The target was a putative cupin superfamily sugar epimerase from Actinomycetes, possibly just one domain of it, and the starting design was an 80-residue minibinder.

Target sequence: MRSDDLIASLDLAPHPEGGCFRRVYTSPLSLGDRAAVTSIYYLMTSAQPEGRLHRNRSDILHYHLEGGPIDYLLLGPDGDLRHERLHADRRDLLVPGGCWKASRLPAGVTYALVAEVVTPGFDFADHEFGTEAALAGSPHLDELRPFLHP

Starting design: MDVKKMTAEEFIDYLLEKLREAKAEGKRFLSAEVMAEIFEYMGATKKKSLYDAVEGLFLDGILKDYDKAEEELRKAKAAQ

Structure prediction before any mutation:
């Protein structure tokens, strides 16, 4: 399968949100107490076609590289839920810092490979999984519940 | 097990156990579940003193050098 070839050739590891990844770049330049930018390859496969809901304090730029479409559910600080799709005819998406993001492969799609660029660079302290408690009061909780961390 | 309730020393011991298990099984990576526990712990506790010790477990195909990974965890434990 093409996804197995990508895992091997790109040296991808399991990602805690779901899917697989590898760190590509960590800037030697700083922005505050973070690297100025970090980036990864991110692969989602039909074996685990959902990425868990999470929020980062940094902006994350996404670039579709290969495979089928990938969908994003984005809950902004205004409480609005957006659905965005990346594929060959729309390859880039900015998720601003503070937005909740979940992801999904549409039915019948076997994989999607994405580059993600995080600025300021990724730090564990900036990451938060979505939980029932964190999303309490959102009118979109029922739709987001399948993506929640336990 | 709720890793967020562990002391830093307890969490490091937990990771040392997982590293030994992975080494014994010839695995290149910790499991996705253990990786999620690292994210949960570091996000909840914000223990910057652990960052260097866990970075190699997370960033570079994690277990390319088991002895170095173990050494970094043990240094972090001694500093607690």
């Amino acid at each position: 399968m093409r996804s197995d070839d990508l895992i091997a050739s790109l040296d991808l590891a399991p990602h805690p949100e779901g899917g697989c990844f590898r760190r590509v770049y960590t800037s030697p330049l700083s922005l505050g107490d973070r690297a100025a930018v970090t980036s990864i390859y991110y692969l989602m496969t039909s074996a685990q076609p959902e990425g868990r809901l999470h929020r980062n304090r940094s902006d994350i730029l996404h670039y579709h590289l290969e495979g089928g479409p990938i969908d994003y559910l984005l809950l902004g600080p205004d409480g609005d839920l957006r659905h965005e799709r990346l594929h060959a005819d729309r390859r880039d998406l900015l998720v601003p810092g503070g937005c909740w993001k979940a992801s999904r492969l549409p039915a019948g799609v076997t994989y999607a490979l994405v580059a993600e660029v995080v600025t300021p660079g990724f730090d564990f302290a900036d990451h938060e999984f979505g939980t029932e408690a964190a999303l309490a009061g959102s009118p979109h909780l029922d739709e987001l519940r399948p993506f929640l961390h336990p | 097990m709720d890793v967020k309730k562990m002391t830093a020393e307890e969490f490091i011991d937990y990771l040392l156990e997982k590293l030994r298990e992975a080494k014994a099984e010839g695995k290149r990576f910790l499991s996705a579940e253990v990786m999620a526990e690292i994210f949960e712990y570091m996000g909840a506790t914000k223990k910057k003193s652990l960052y260097d010790a866990v970075e190699g477990l997370f960033l570079d195909g994690i277990l390319k050098d088991y002895d170095k990974a173990e050494e970094e965890l043990r240094k972090a434990k001694a500093a607690q």

All structures here were computed, and all changes in binding reflect a model's scoring of each interface, with nothing measured.

The binder's second helix laid M35, A36 and F39 against the target's P16, with E40 hydrogen-bonded to the target's H149. Binder residues I38, F39, M42, Y51, V54 and F58 surrounded the target's F124. From the binder's loops, R28 paired with the target's D11, F29 touched A13 and P14, and L59 met R23. Each mutant was built on the best design so far, the incumbent, and compared with it. In the contacts below, the binder's residue comes first.

The first mutant combined I38K and Y51F and was a far poorer predicted binder. Both original residues, on the second and third helices, had rested against F124, and the model could not place the mutant reliably. A lysine charge beside that ring was a plausible problem, though the lost tyrosine hydroxyl may also have mattered.

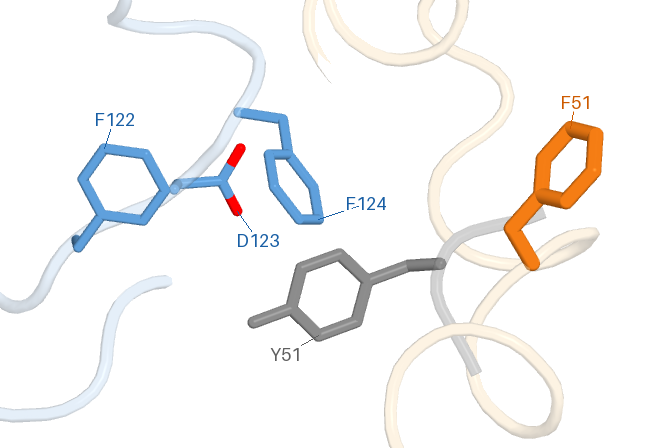
Y51F near the target's F122, D123 and F124, with the old side chain gray, the new one orange and target residues blue. Only one of the repeated predictions is pictured each time, with dashes for its possible hydrogen bonds; the description keeps to bonds found in a majority of the models.

E40I with L59H scored about level with the incumbent, which stayed. I40 gave up the hydrogen bond to H149 but lay against both H149 and F129, while H59 kept the R23 contact and added F21. The extra contact may have offset the lost bond.

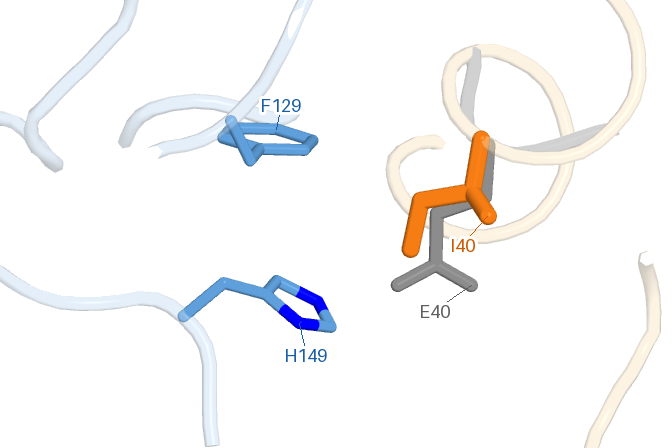
E40I beside the target's F129 and H149.

A36E with L59F also left predicted binding essentially unchanged and was not kept. E36 still touched P16, let go of F129, and formed a salt bridge with R52 and a hydrogen bond to H149. F59 reached beyond R23 to F21, F122 and F124. A richer set of contacts did not translate into a better prediction.

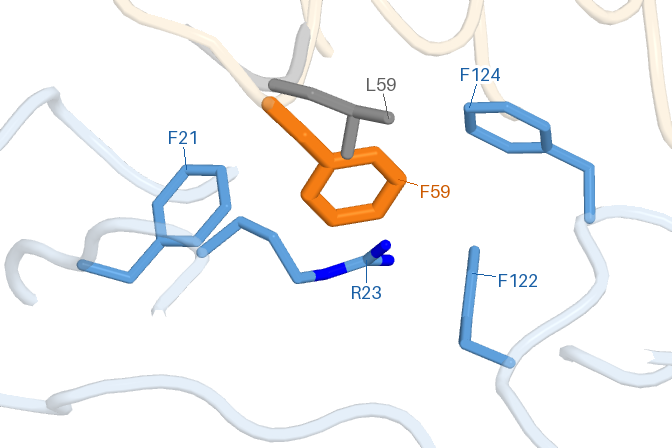
L59F with the target's F21, R23, F122 and F124.

L30E with Y51W was disfavored by the calculation. L30, in a loop, had only grazed P14, whereas Y51 had leaned on F124. The mutant's placement was too uncertain to show whether the new charge or the larger ring was responsible.

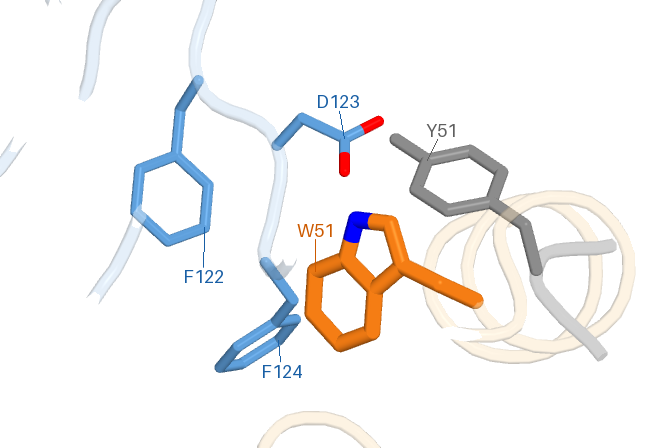
Y51W near the target's F122, D123 and F124.

Pairing A36D with M42E made the design much less likely to bind, by the model. These second-helix positions had touched P16 and F129, and F124, respectively, and no dependable arrangement emerged for the mutant. Since an acid at 36 had been tolerated earlier, a charge beside F124 was a reasonable suspect, although aspartate is also shorter and less suited to helices than glutamate.

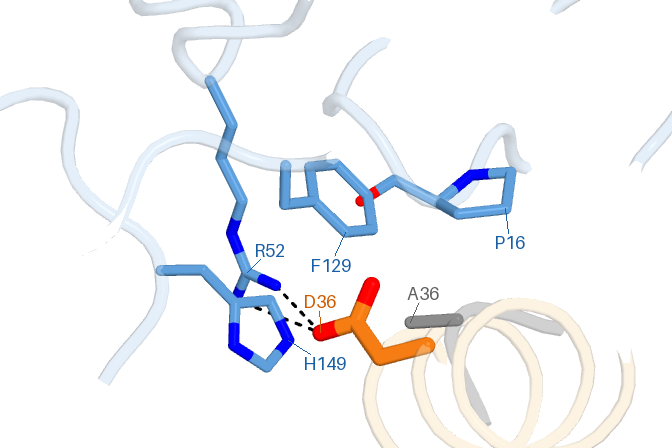
A36D near the target's P16, R52, F129 and H149.

M35L with I62P was superior by the score and became the incumbent. L35 touched P14 as well as P16. In the loop, where I62 had made no consistent contact, P62 settled against D11, L12 and A13. Nearby, L59 gained a backbone-to-backbone hydrogen bond with R23, although the R28 salt bridge to D11 disappeared. Leucine may have fitted the prolines more snugly, and proline may have steadied the loop, but the two effects could not be separated.

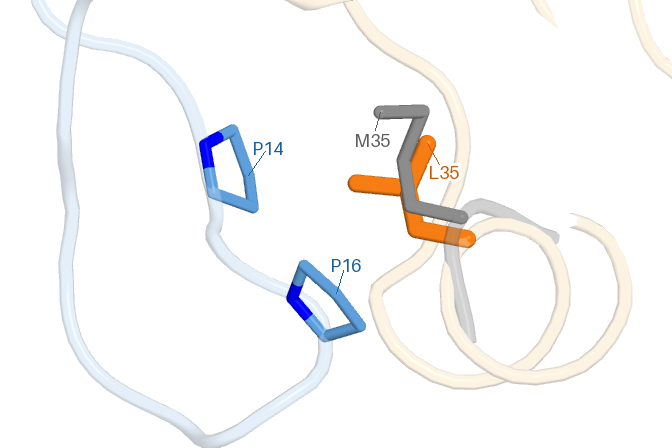
M35L against the target's P14 and P16.

F29L with K48D was expected to hurt binding badly. L29 kept P14 and added A13. On the third helix, K48 had formed a salt bridge with D123 despite lying near the like-charged R34, whereas D48 made no lasting contact. Y51 also lost a hydrogen bond it had made to D123. The charge reversal seemed the likelier cause, since it removed a partner for that aspartate.

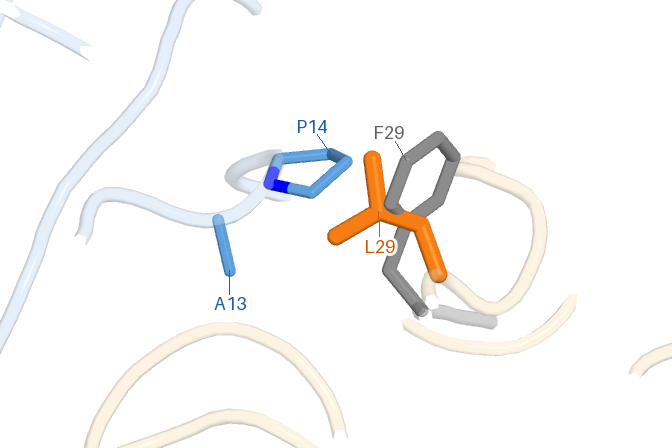
F29L beside the target's A13 and P14.

F39Y with Y51H was neither favored nor disfavored, so the incumbent stood. Y39 held the same contacts with P16, F122, F124 and H127. H51 stayed on F124 but no longer engaged D123, suggesting that this hydrogen bond was dispensable, at least in this pairing.

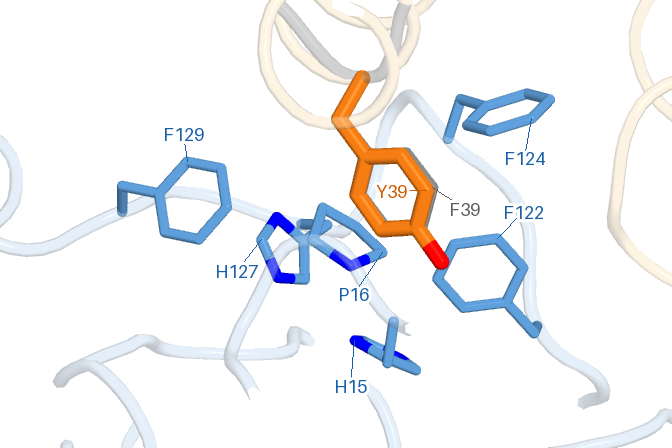
F39Y among the target's H15, P16, F122, F124, H127 and F129.

The L30R and A32F mutant was far inferior by the score. L30 had merely brushed P14, and A32, on the second helix, had brushed H15 and P16. The model found no trustworthy position for the mutant. A rigid ring or a new charge might have been hard to accommodate, but no contacts were available to check.

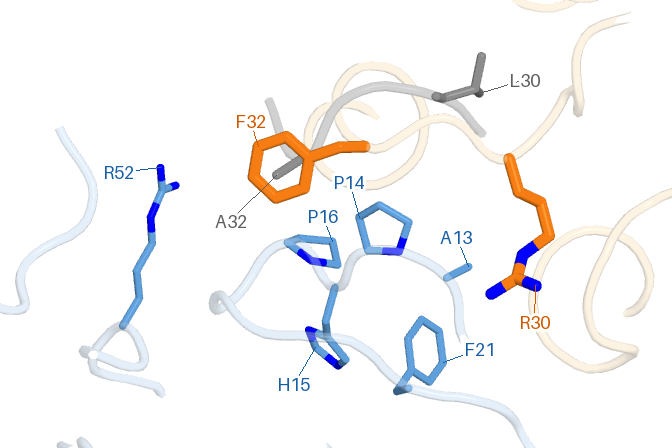
A32F and L30R near the target's A13, P14, H15, P16, F21 and R52.

L35F with Y51D gave a poorer predicted binder. F35 touched the same prolines as leucine had. D51, however, abandoned F124 and put a negative charge near D123, which probably repelled it. Further away, P62 slipped off L12 and A13, and a salt bridge from K64 to D11 gave way to one from R28.

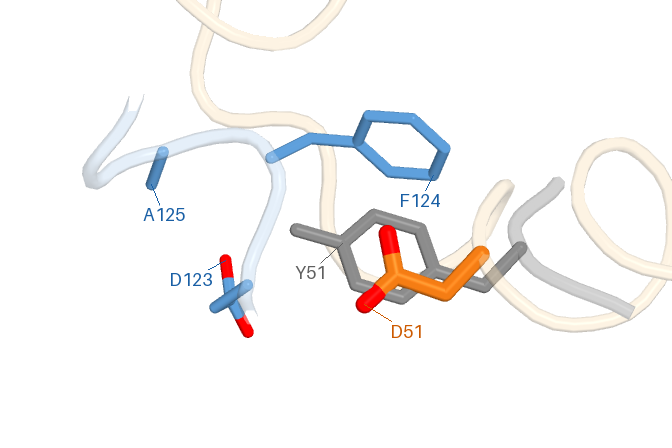
Y51D near the target's D123, F124 and A125.

F29S with L59A was expected to help, and both substitutions were carried forward. Each shrank a loop residue. S29 still touched P14, and A59 lost F21 but kept its contact and backbone hydrogen bond with R23. F39 also reached H15. The contacts did not clearly explain the gain, though a backbone bond needs no large side chain.

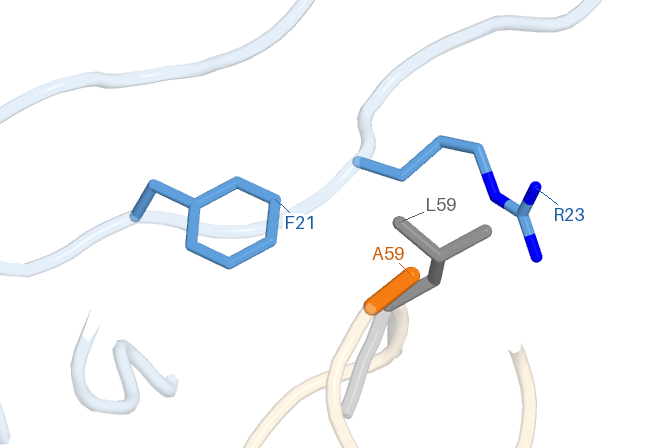
L59A beside the target's F21 and R23.

Y51W returned alongside D60N, and the mutant was less likely to bind, by the model. W51 lay against D123 and F124 without the tyrosine's hydrogen bond. In the loop, D60 had formed a salt bridge with R23, while neutral N60 only skimmed D11, R22 and R23. Losing that charge pair may have been costly, but tryptophan at 51 had now appeared in two setbacks.

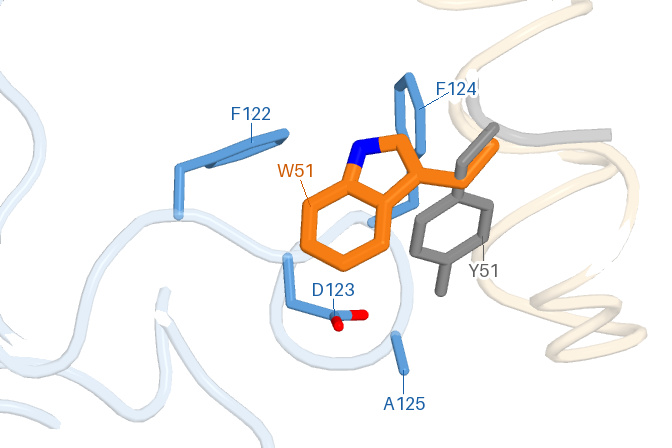
Y51W with the target's F122, D123, F124 and A125.

The calculation strongly disfavored F39Y with D60W. Y39 lost H15 but kept its other neighbors. W60 lay against R23, F122 and F124 and made a backbone hydrogen bond with R23, yet the salt bridges to that arginine from both D60 and E55 were gone. Because F39Y had been tolerated in another pairing, suspicion fell more on the loss of the acid.

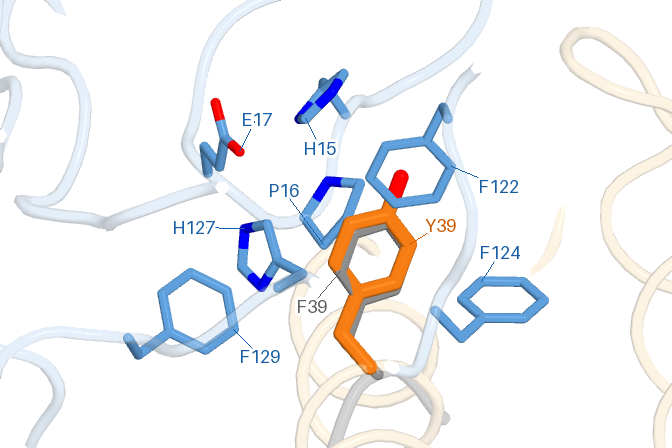
F39Y among the target's H15, P16, E17, F122, F124, H127 and F129.

E40H with P62M was a much poorer predicted binder. H40 lost the hydrogen bond to H149 and hardly reached it or F129. M62 retained D11 but not L12 or A13, and the D60 salt bridge to R23 broke. An earlier mutant had lost the H149 bond without evident cost, so a loop loosened by removing proline seemed the more plausible explanation.

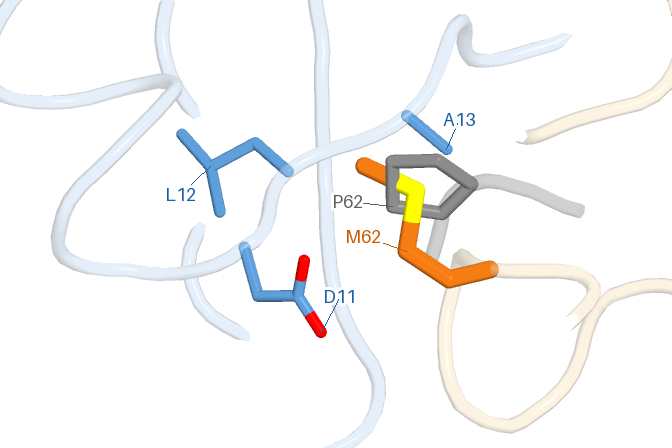
P62M beside the target's D11, L12 and A13.

F58V with D60G was expected to hurt considerably. F58 had spanned F21 and F124, but the smaller V58 reached only F124. G60 gave up the R23 salt bridge, and I38 came away from F124. The loop had lost an aromatic contact and a charge pair while probably gaining flexibility, and any of these could have contributed.

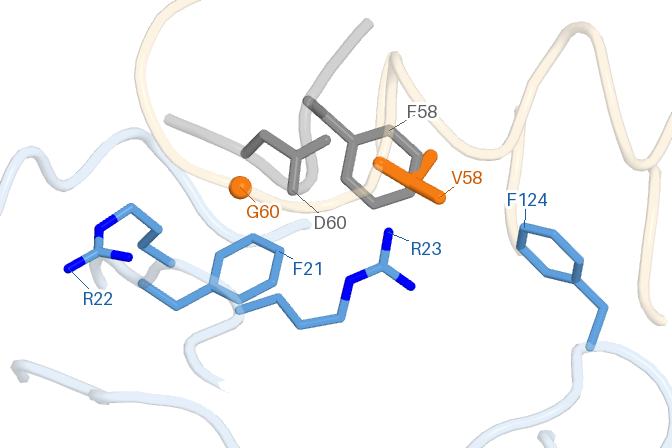
F58V and D60G near the target's F21, R22, R23 and F124.

I38V with M42T was far less likely to bind, by the model. Both shorter side chains on the second helix still touched F124, but E55 left that ring, K46 left A125, and Y51 swapped its bond to D123 for one to the F122 backbone. Thinner coverage of F124 was a possible cause, as was the modest helix preference of valine and threonine.

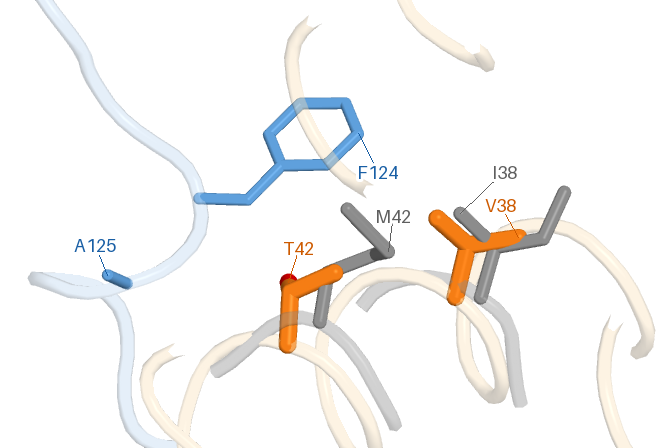
M42T and I38V by the target's F124 and A125.

M42Y with A59Y was markedly inferior by the score. Y42 added A125 to its F124 contact, and Y59 stayed on R23 while hydrogen-bonding to T26. Meanwhile, S29 and L35 lost P14, and I38 lost F124. Rings at 59 had been tolerated in the starting design, so crowding at 42 may have shifted the helix, although the altered loop might also have responded differently.

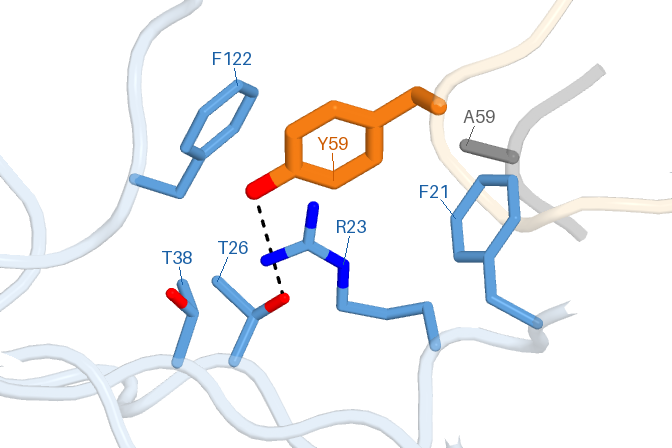
A59Y near the target's F21, R23, T26, T38 and F122.

A32L with A36V was favored by the calculation and replaced the incumbent. On the second helix, A32 had lacked a consistent partner and A36 had only fleeting ones. Now L32 and V36 both rested on P16, V36 also met H149, and A59 touched F21. Moderately larger nonpolar side chains probably filled the space around the proline ring, though neither was tried alone.

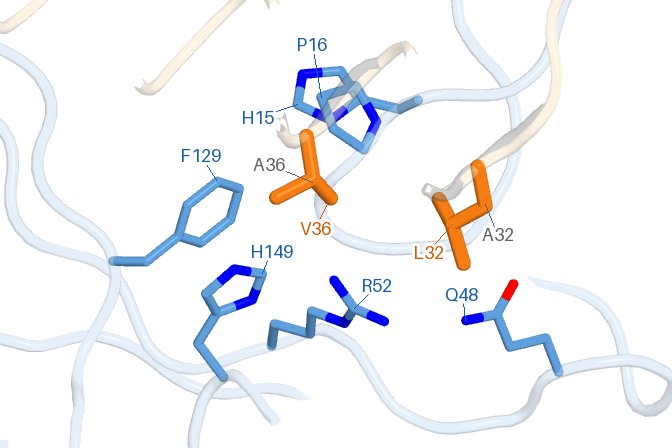
A36V and A32L near the target's H15, P16, Q48, R52, F129 and H149.

That mutant was the best design overall, carrying F29S, A32L, M35L, A36V, L59A and I62P. It was a far better predicted binder than the start, with a confidently modelled interface.

Final design: MDVKKMTAEEFIDYLLEKLREAKAEGKRSLSLEVLVEIFEYMGATKKKSLYDAVEGLFADGPLKDYDKAEEELRKAKAAQ

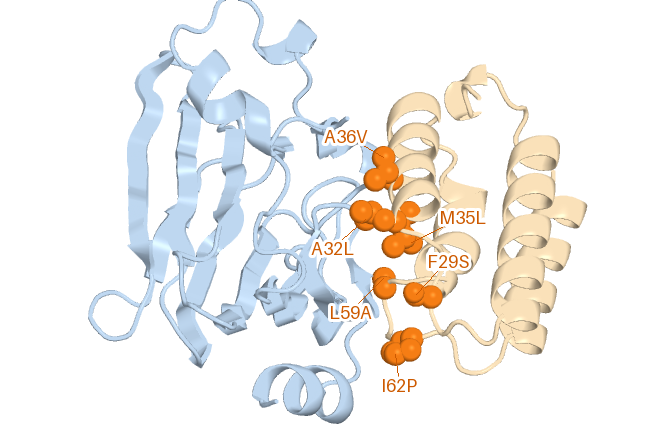
The whole final complex, with the target pale blue, the binder pale orange and side chains that differ from the start as orange spheres.

Because substitutions came in pairs, the lessons for single positions remained inferences. The predictions favored nonpolar coverage of two target patches. Around P14 and P16, the binder did best with medium aliphatic side chains at 32, 35 and 36. Around F124, it did best with I38, M42 and F58, plus aromatic rings at 39 and 51, with F39 linking the two patches. Along the edges, the predictions favored a positive K48 facing D123, a negative D60 facing R23, proline at 62 beside D11 and L12, and small residues at 29 and 59, the latter bonding to R23 through its backbone.

The changes to avoid, by these predictions, were charging or resizing positions 38 and 42, shrinking F58, placing acids at 48 or 51, and removing D60 or P62. Charged residues at 30, phenylalanine at 32 and tryptophan at 51 also appeared only in disfavored mutants. Extra contacts alone did not reliably improve predicted binding.